# A nanobody against a bacteriophage HK97-gp10 family protein

The target is a bacteriophage HK97-gp10 tail-component family protein from Eubacteriales.

Target sequence: MGLKYDFSALIDKLDDMEKSIQKDVAKNALSKGADVLLKAQIEKAPIDSGELVSSLDKTNIKGNGLKAKINIGIENGDKDTIRYGYYQEYGTENMVGKKWMKSAWNEGIKEASDEIKESIVNDLLK

Starting nanobody: QVQLQESGGGLVQAGGSLRLSCAASGSITEIYFMGWYRQAPGKQREFVAISVGDRTGYAGSVKGRFTISRDNAKNTVYLQMNSLEPEDTAVYYCNVRTADRKYWGQGTQVTVSA

Predicted complex (target, then binder):
């Protein structure tokens, strides 16, 4: 699961800034939104051994400026951990999927969006 | 910055017990989980145990023999290791996930002699 925030709705406020400052504001905001969603994933991920939860993280931010994105999910997990996470999300022939990634997104996306907006506002007031 | 200090390692005979501790200090934001990994010489680091809120998990090779617990007032995680086997010999690393990043301790050596 990844987080991608479309900054086009806020573009009018960012247009007057230097491009390097725009990039820093967007990076910081995206990182703070990702923290909220990562917490939600950690809370919703199923625990058998616990290796799935221990492998959850944020990626480095990809892209620049208003097109930046960050992903949240299994980082540096082995194939068995990735497969387990997939089966727990979507299910198998003998098990109904738990939709743990979807649940984390649904429960966390409003707070993540609010955190992104607050971060942008705070940085613009400086 | 968060600093992690492991303790409690040492040399023990097979069948014995050890209790590892890891205390987190410094500028601590909310802790999402605390856990333990280990790395034997020449092997990749492997998962041992995790504590996430009230939930715990264990690698299959240690389940039933190791117990993870936390003291949230002290930001400290423990690993009680019972019925130790020579295959448990490794450097044990504390792992803490805060809001912003993962932190790793420097490791503590556990050696189990036959």
């Amino acid at each position: 699961m990844g987080l991608k925030y479309d900054f086009s709705a806020l573009i009018d406020k960012l247009d007057d800034m230097e491009k390097s400052i725009q990039k820093d504001v967007a990076k910081n905001a995206l990182s703070k939104g990702a923290d909220v969603l990562l917490k939600a994933q950690i809370e919703k991920a199923p625990i058998d051994s616990g290796e799935l939860v221990s492998s959850l993280d944020k990626t480095n931010i990809k892209g620049n400026g208003l097109k930046a994105k960050i992903n949240i999910g299994i980082e540096n997990g082995d194939k068995d951990t990735i497969r387990y996470g997939y089966y727990q999300e979507y299910g198998t022939e003998n098990m109904v999927g738990k939709k743990w990634m979807k649940s984390a997104w649904n429960e966390g996306i409003k707070e993540a969006s609010d955190e992104i907006k607050e971060s942008i506002v705070n940085d613009l007031l400086k | 910055q968060v600093q992690l200090q492991e303790s409690g390692g040492g040399l023990v005979q097979a069948g014995g017990s050890l209790r590892l501790s890891c205390a987190a200090s410094g500028s601590i934001t909310e802790i999402y989980f605390m856990g333990w990994y280990r790395q034997a010489p020449g092997k990749q680091r492997e998962f041992v145990a995790i504590s996430v809120g009230d939930r715990t998990g264990y690698a299959g090779s240690v389940k039933g023999r190791f117990t993870i617990s936390r003291d949230n007032a002290k930001n400290t995680v423990y690993l009680q290791m019972n019925s130790l086997e020579p295959e448990d010999t490794a450097v044990y690393y504390c792992n803490v996930r805060t809001a912003d990043r993962k932190y790793w301790g420097q490791g503590t050596q556990v050696t189990v002699s036959a």

All structures and changes in binding described here are computed predictions, and none has been checked by experiment.

## CDR3 and CDR2 at the target's strand and helices

The first mutant carries Arg97→Asn and Ala99→Gly in CDR3 (numbering is sequential along each chain) and ranks about the same as the starting design, which remains the baseline. Arg97 forms a salt bridge with the target's Asp57 but also lies near the like charge of Lys58. Asn97 and Gly99 only graze the target, while the binder's Lys102 gains contact with Asp57. That contact and relief from repulsion may offset the lost bridge.

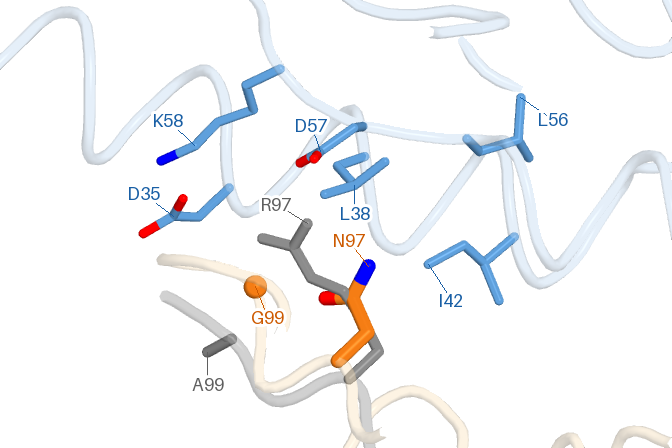
Arg97→Asn and Ala99→Gly, with old side chains in gray, new ones in orange and target residues, including Asp35, Asp57 and Lys58, in blue. Only one of the repeated predictions is pictured each time, with dashes for its possible hydrogen bonds; the description keeps to bonds found in a majority of the models.

Val52→Leu with Arg97→Asp ranks far worse. The nanobody can no longer be placed reliably, so there are no new contacts to read. Aspartate would put a negative charge near the target's Asp57, and leucine might crowd the spot where CDR2's Val52 meets target Ile47, but the two effects cannot be separated.

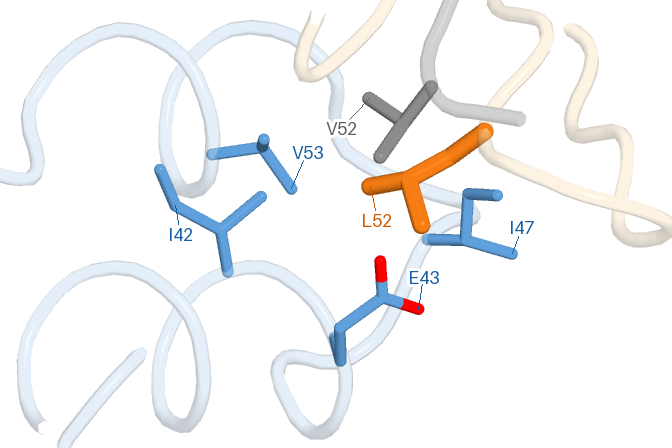
Val52→Leu beside the target's Ile42, Glu43, Ile47 and Val53.

## Around the target's Ile42, Glu43 and Ser54

Phe33→Tyr in CDR1 ranks better and becomes the baseline. Phenylalanine rests against the target's Ile42, Val53 and Ser54, and tyrosine keeps the two hydrophobic partners. Both this ring and the binder's Phe47 lose contact with Ser54 in this model. No hydrogen bond appears for the added hydroxyl, so the contacts do not explain the gain.

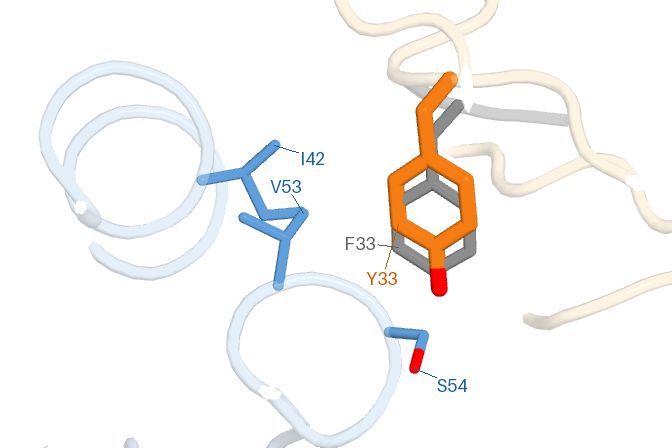
Phe33→Tyr with the target's Ile42, Val53 and Ser54.

Gly53→Lys together with Lys102→Ala ranks better, and both substitutions are carried forward. The binder's new Lys53 reaches target Glu43, a plausible partner for a positive side chain, where glycine had no steady contact. Ala102 gives up a hydrogen bond to the backbone of target Ser54.

The surroundings shift too. The binder's Tyr32 gains a hydrogen bond to the backbone of target Asp35 and contact with Leu38, and its Val52 meets target Ile42. Its Phe47 parts from target Glu51, and its Tyr58 loses a backbone hydrogen bond with target Ser49. Neither substitution can be credited alone.

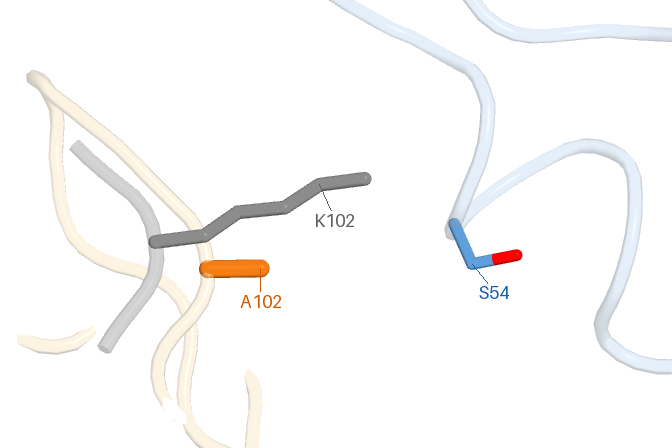
Lys102→Ala beside the target's Ser54.

The mutant with Val52→Asp and Arg97→Thr ranks far worse and yields no dependable model of the complex. In the baseline, Val52 lies against the target's Ile42 and Ile47, where burying a carboxylate would probably be costly. Threonine also removes an arginine that now both bridges to target Asp57 and hydrogen-bonds to the backbone of Leu56. Either change could contribute.

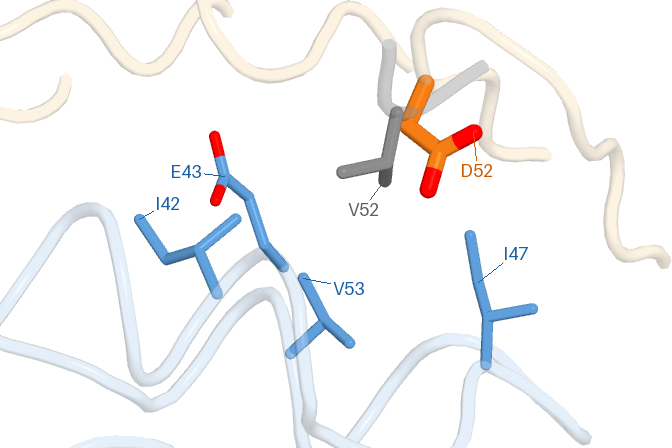
Val52→Asp among the target's Ile42, Glu43, Ile47 and Val53.

## The CDR3 edge and CDR1

Ala102→Pro leaves the ranking essentially unchanged, and the baseline keeps alanine. Neither residue holds a steady contact with the target, which may be why the more constrained proline is tolerated.

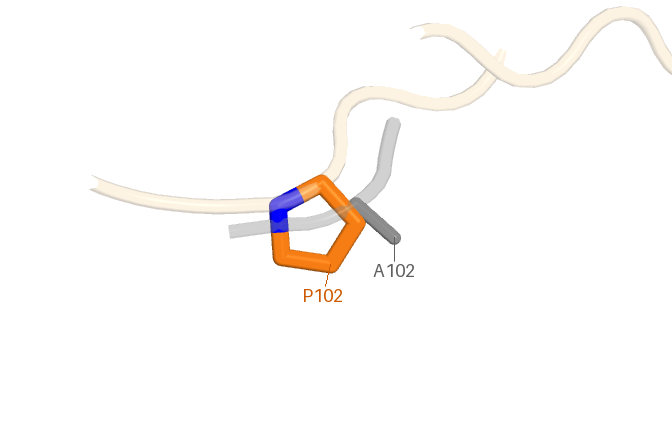
Ala102→Pro, with no target residue near enough to be drawn.

Combining Tyr32→Phe with Ala102→Lys also ranks about level, so neither is kept. Phe32 still lies against the target's Leu38, Lys39 and Ile42, but without a hydroxyl it loses the hydrogen bond to the Asp35 backbone. Lys102 regains its bond to the backbone of target Ser54. The two changes may cancel, or each may matter little.

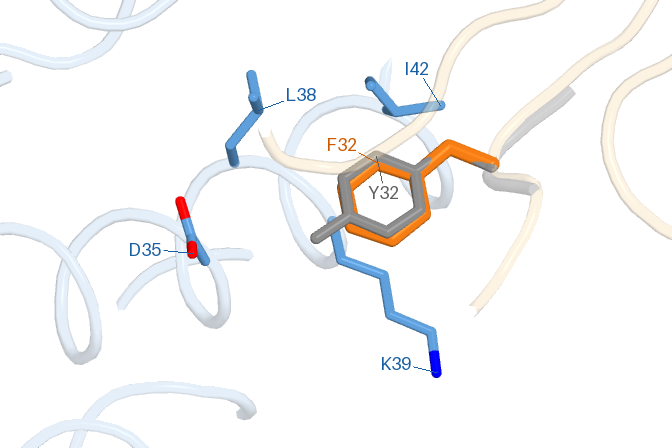
Tyr32→Phe with the target's Asp35, Leu38, Lys39 and Ile42.

On its own, Arg97→Thr ranks worse. The salt bridge to target Asp57 and the hydrogen bond to the Leu56 backbone both disappear, and the short threonine finds no lasting partner. The binder's Tyr37 also loses its hydrogen bond to target Ser54, and its Ala99 leaves target Asp35. In this baseline, arginine seems to help seat the nearby interface.

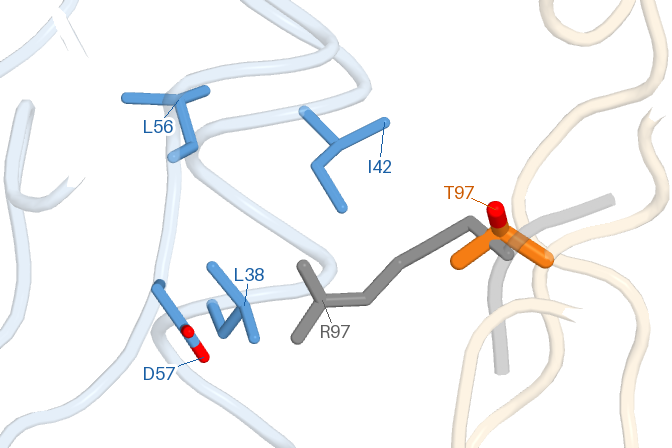
Arg97→Thr near the target's Leu38, Ile42, Leu56 and Asp57.

## CDR1 and CDR2 around the target's Ile47 loop

Tyr32→Phe paired with Thr56→Val ranks better, and the pair joins the baseline. Phe32 again keeps the ring contacts with the target's Leu38, Lys39 and Ile42 while giving up the bond to Asp35. Val56, like threonine, only brushes target Ile47, and the binder's Val52 gains contact with target Glu43. A nonpolar neighbor may suit Ile47, but neither substitution is tested alone, and the contacts offer little explanation.

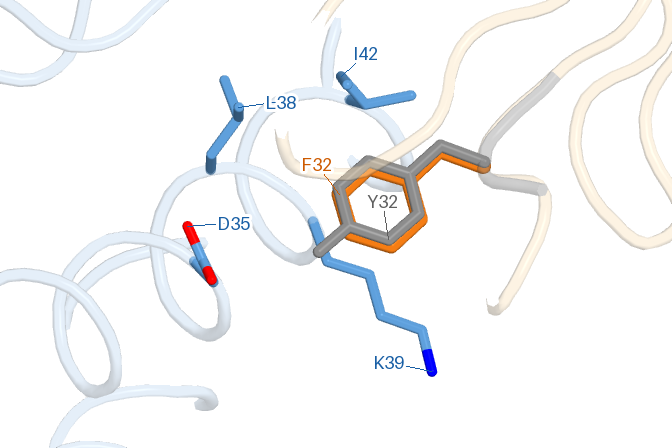
Tyr32→Phe alongside the target's Asp35, Leu38, Lys39 and Ile42.

With Ile50→Leu the ranking stays about where it is, and isoleucine is retained. Both isomers touch the target's Val53, so this CDR2 site appears to accept either shape at the same volume.

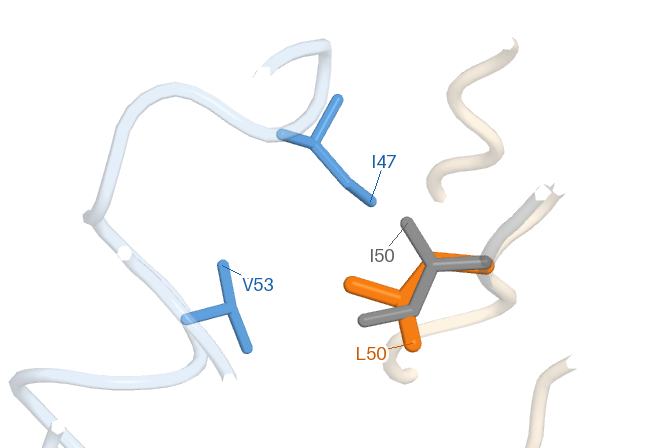
Ile50→Leu beside the target's Ile47 and Val53.

Tyr33→Trp plus Ile50→Trp ranks far worse, with no trustworthy placement on the target. In the baseline both positions contact target Val53, and Tyr33 also touches Ile42 and, in this model, Ser54. Two indole rings converging on one patch are probably too bulky, although either alone remains untested.

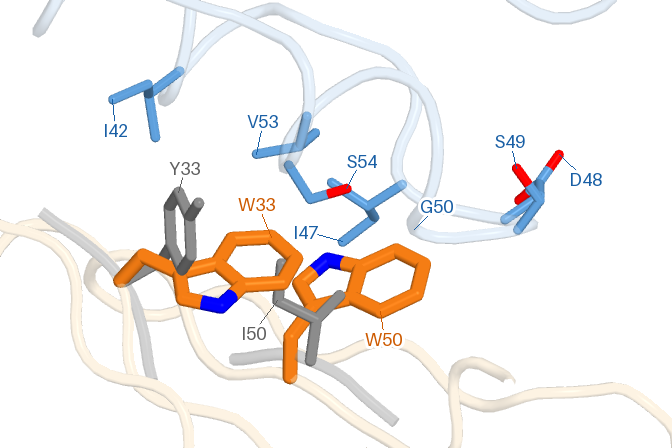
Ile50→Trp and Tyr33→Trp with target residues including Ile42, Ile47, Val53 and Ser54.

The CDR2 mutant carrying Arg55→Gly and Gly57→Asp ranks far worse than the baseline. Arg55 lies along the target's Ile47 and hydrogen-bonds to the backbone of Ile42, Glu43 and Ala45. A helix ends here, and its exposed carbonyls are natural partners for a guanidinium group. Glycine keeps only a glancing contact with Ile47, and the binder's Val52 loses target Glu43.

Asp57 on the binder does meet the target's Ile47 and Asp48 and bonds to the Gly50 backbone, but it brings like charges together at Asp48. The lost arginine, the added acid or both may be responsible.

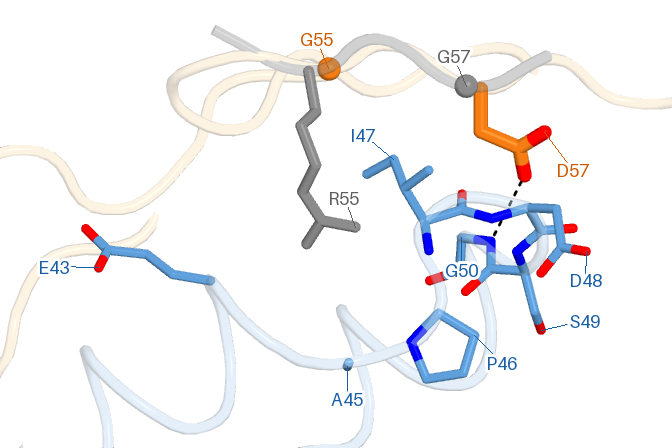
Arg55→Gly and Gly57→Asp with target residues including Glu43, Ala45, Ile47, Asp48 and Gly50.

Tyr33→Ile ranks worse. Isoleucine still reaches the target's Ile42 and Val53, but not Ser54. The binder's Tyr37 loses its hydrogen bond to that serine, its Ile50 loses target Val53, and its Val52 trades target Glu43 for Val53. Hydrophobicity alone seems insufficient here, perhaps because a flat ring helps keep the neighbors in register.

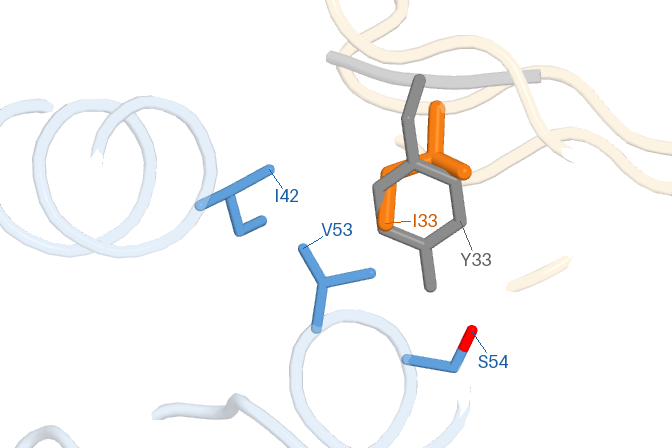
Tyr33→Ile with the target's Ile42, Val53 and Ser54.

## Between the target's Asp57 and Leu38

Arg97→Gln ranks far worse. Glutamine is polar but shorter and neutral, and it merely skims target Ile42 in place of the bonds to Leu56 and Asp57. The binder's Phe32 and Ala99 lose the target's Leu38 and Asp35, respectively. Its Lys53 recovers a contact with target Glu43 that had lapsed in the baseline, evidently without making up the difference.

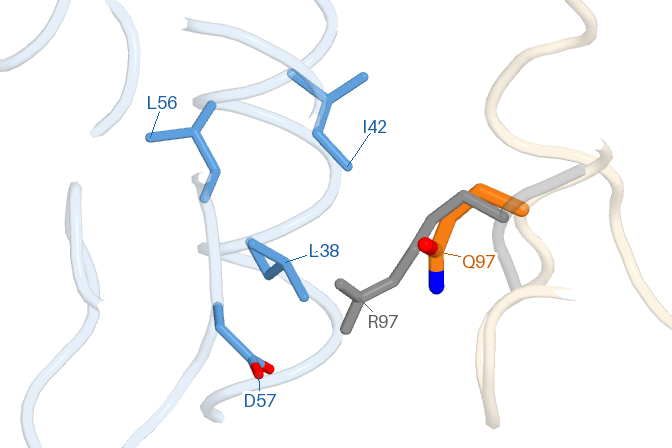
Arg97→Gln near the target's Leu38, Ile42, Leu56 and Asp57.

For Arg97→Tyr, the ranking is again far worse. Tyrosine leans on the target's Leu38 and even hydrogen-bonds to Asp57, but the salt bridge and the bond to the Leu56 backbone are gone, as is the contact between binder Ala99 and target Asp35. A neutral hydrogen bond apparently cannot replace what arginine supplies in this baseline.

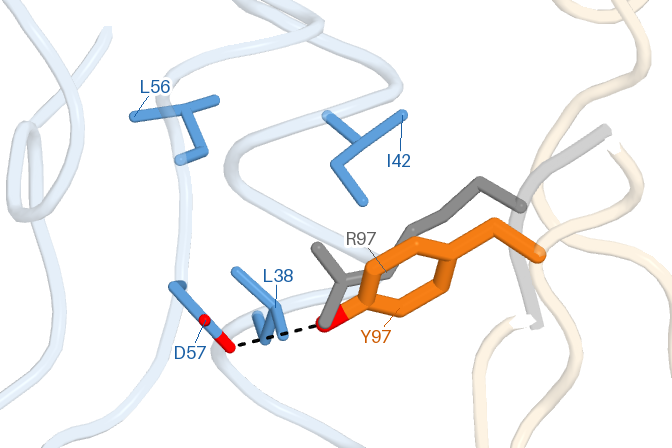
Arg97→Tyr with the target's Leu38, Ile42, Leu56 and Asp57.

Phe32→Ser with Tyr33→Phe ranks far worse. Serine keeps target Ile42 but loses Leu38 and Lys39, whereas Phe33 retains all of tyrosine's partners. The binder's Glu30 and Val52 stop resting against target Lys39 and Glu43, respectively, and its Arg97 loses the bond to target Leu56. Its Tyr37, Phe47 and Lys53 gain contacts with target Ser54, Glu51 and Glu43. Losing the ring at 32 is a plausible cause, though the mutant also reverses the favorable substitution at 33.

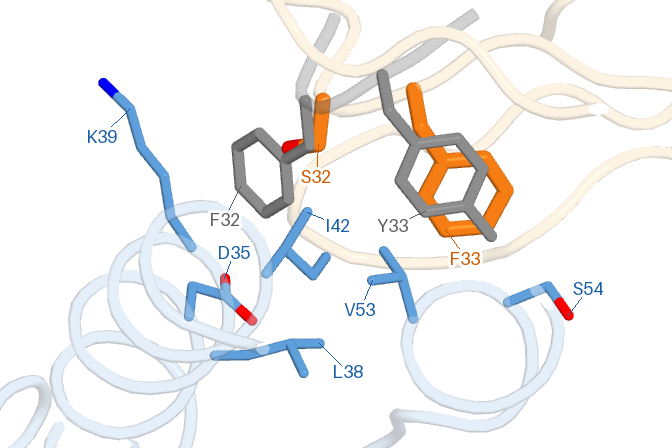
Tyr33→Phe and Phe32→Ser with target residues including Leu38, Lys39, Ile42, Val53 and Ser54.

## The whole interface

The best design carries Tyr32→Phe, Phe33→Tyr, Gly53→Lys, Thr56→Val and Lys102→Ala. It ranks far better than the start, and its interface is predicted with moderate confidence.

Final nanobody: QVQLQESGGGLVQAGGSLRLSCAASGSITEIFYMGWYRQAPGKQREFVAISVKDRVGYAGSVKGRFTISRDNAKNTVYLQMNSLEPEDTAVYYCNVRTADRAYWGQGTQVTVSA

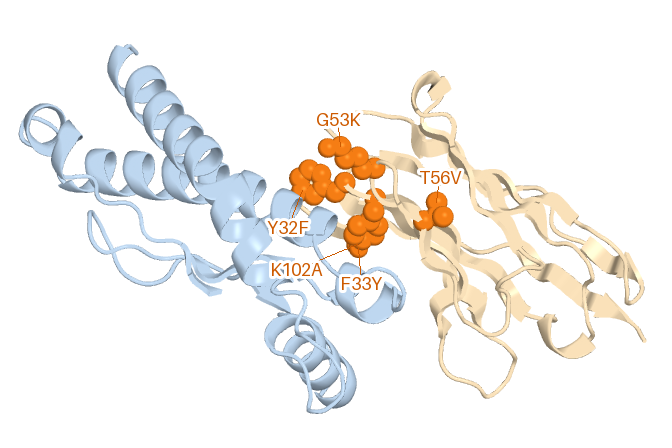
The final complex, with the target in pale blue, the binder in pale orange and side chains that differ from the start as orange spheres.

The predictions favor a binder that covers the target's Leu38, Ile42 and Val53 with a hydrophobic center: an aromatic ring at binder position 32, tyrosine at 33, isoleucine or leucine at 50, and valine at 52. Around that center, the best design places Arg55 against the backbone at the end of the target's helix, Arg97 against target Leu56 and Asp57, Glu30 against target Lys39, and Tyr37 against target Ser54. The last two binder residues are never varied, so their importance is untested. Position 102 appears permissive.

The models argue against paired tryptophans at 33 and 50 and against isoleucine at 33. Serine at 32, leucine or aspartate at 52, and glycine at 55 with aspartate at 57 are also suspect, though each is seen only in a double mutant. Arginine is the favored choice at 97: every single substitution tried there ranks worse or far worse, and only asparagine, accompanied by Gly99 in the starting design, holds level.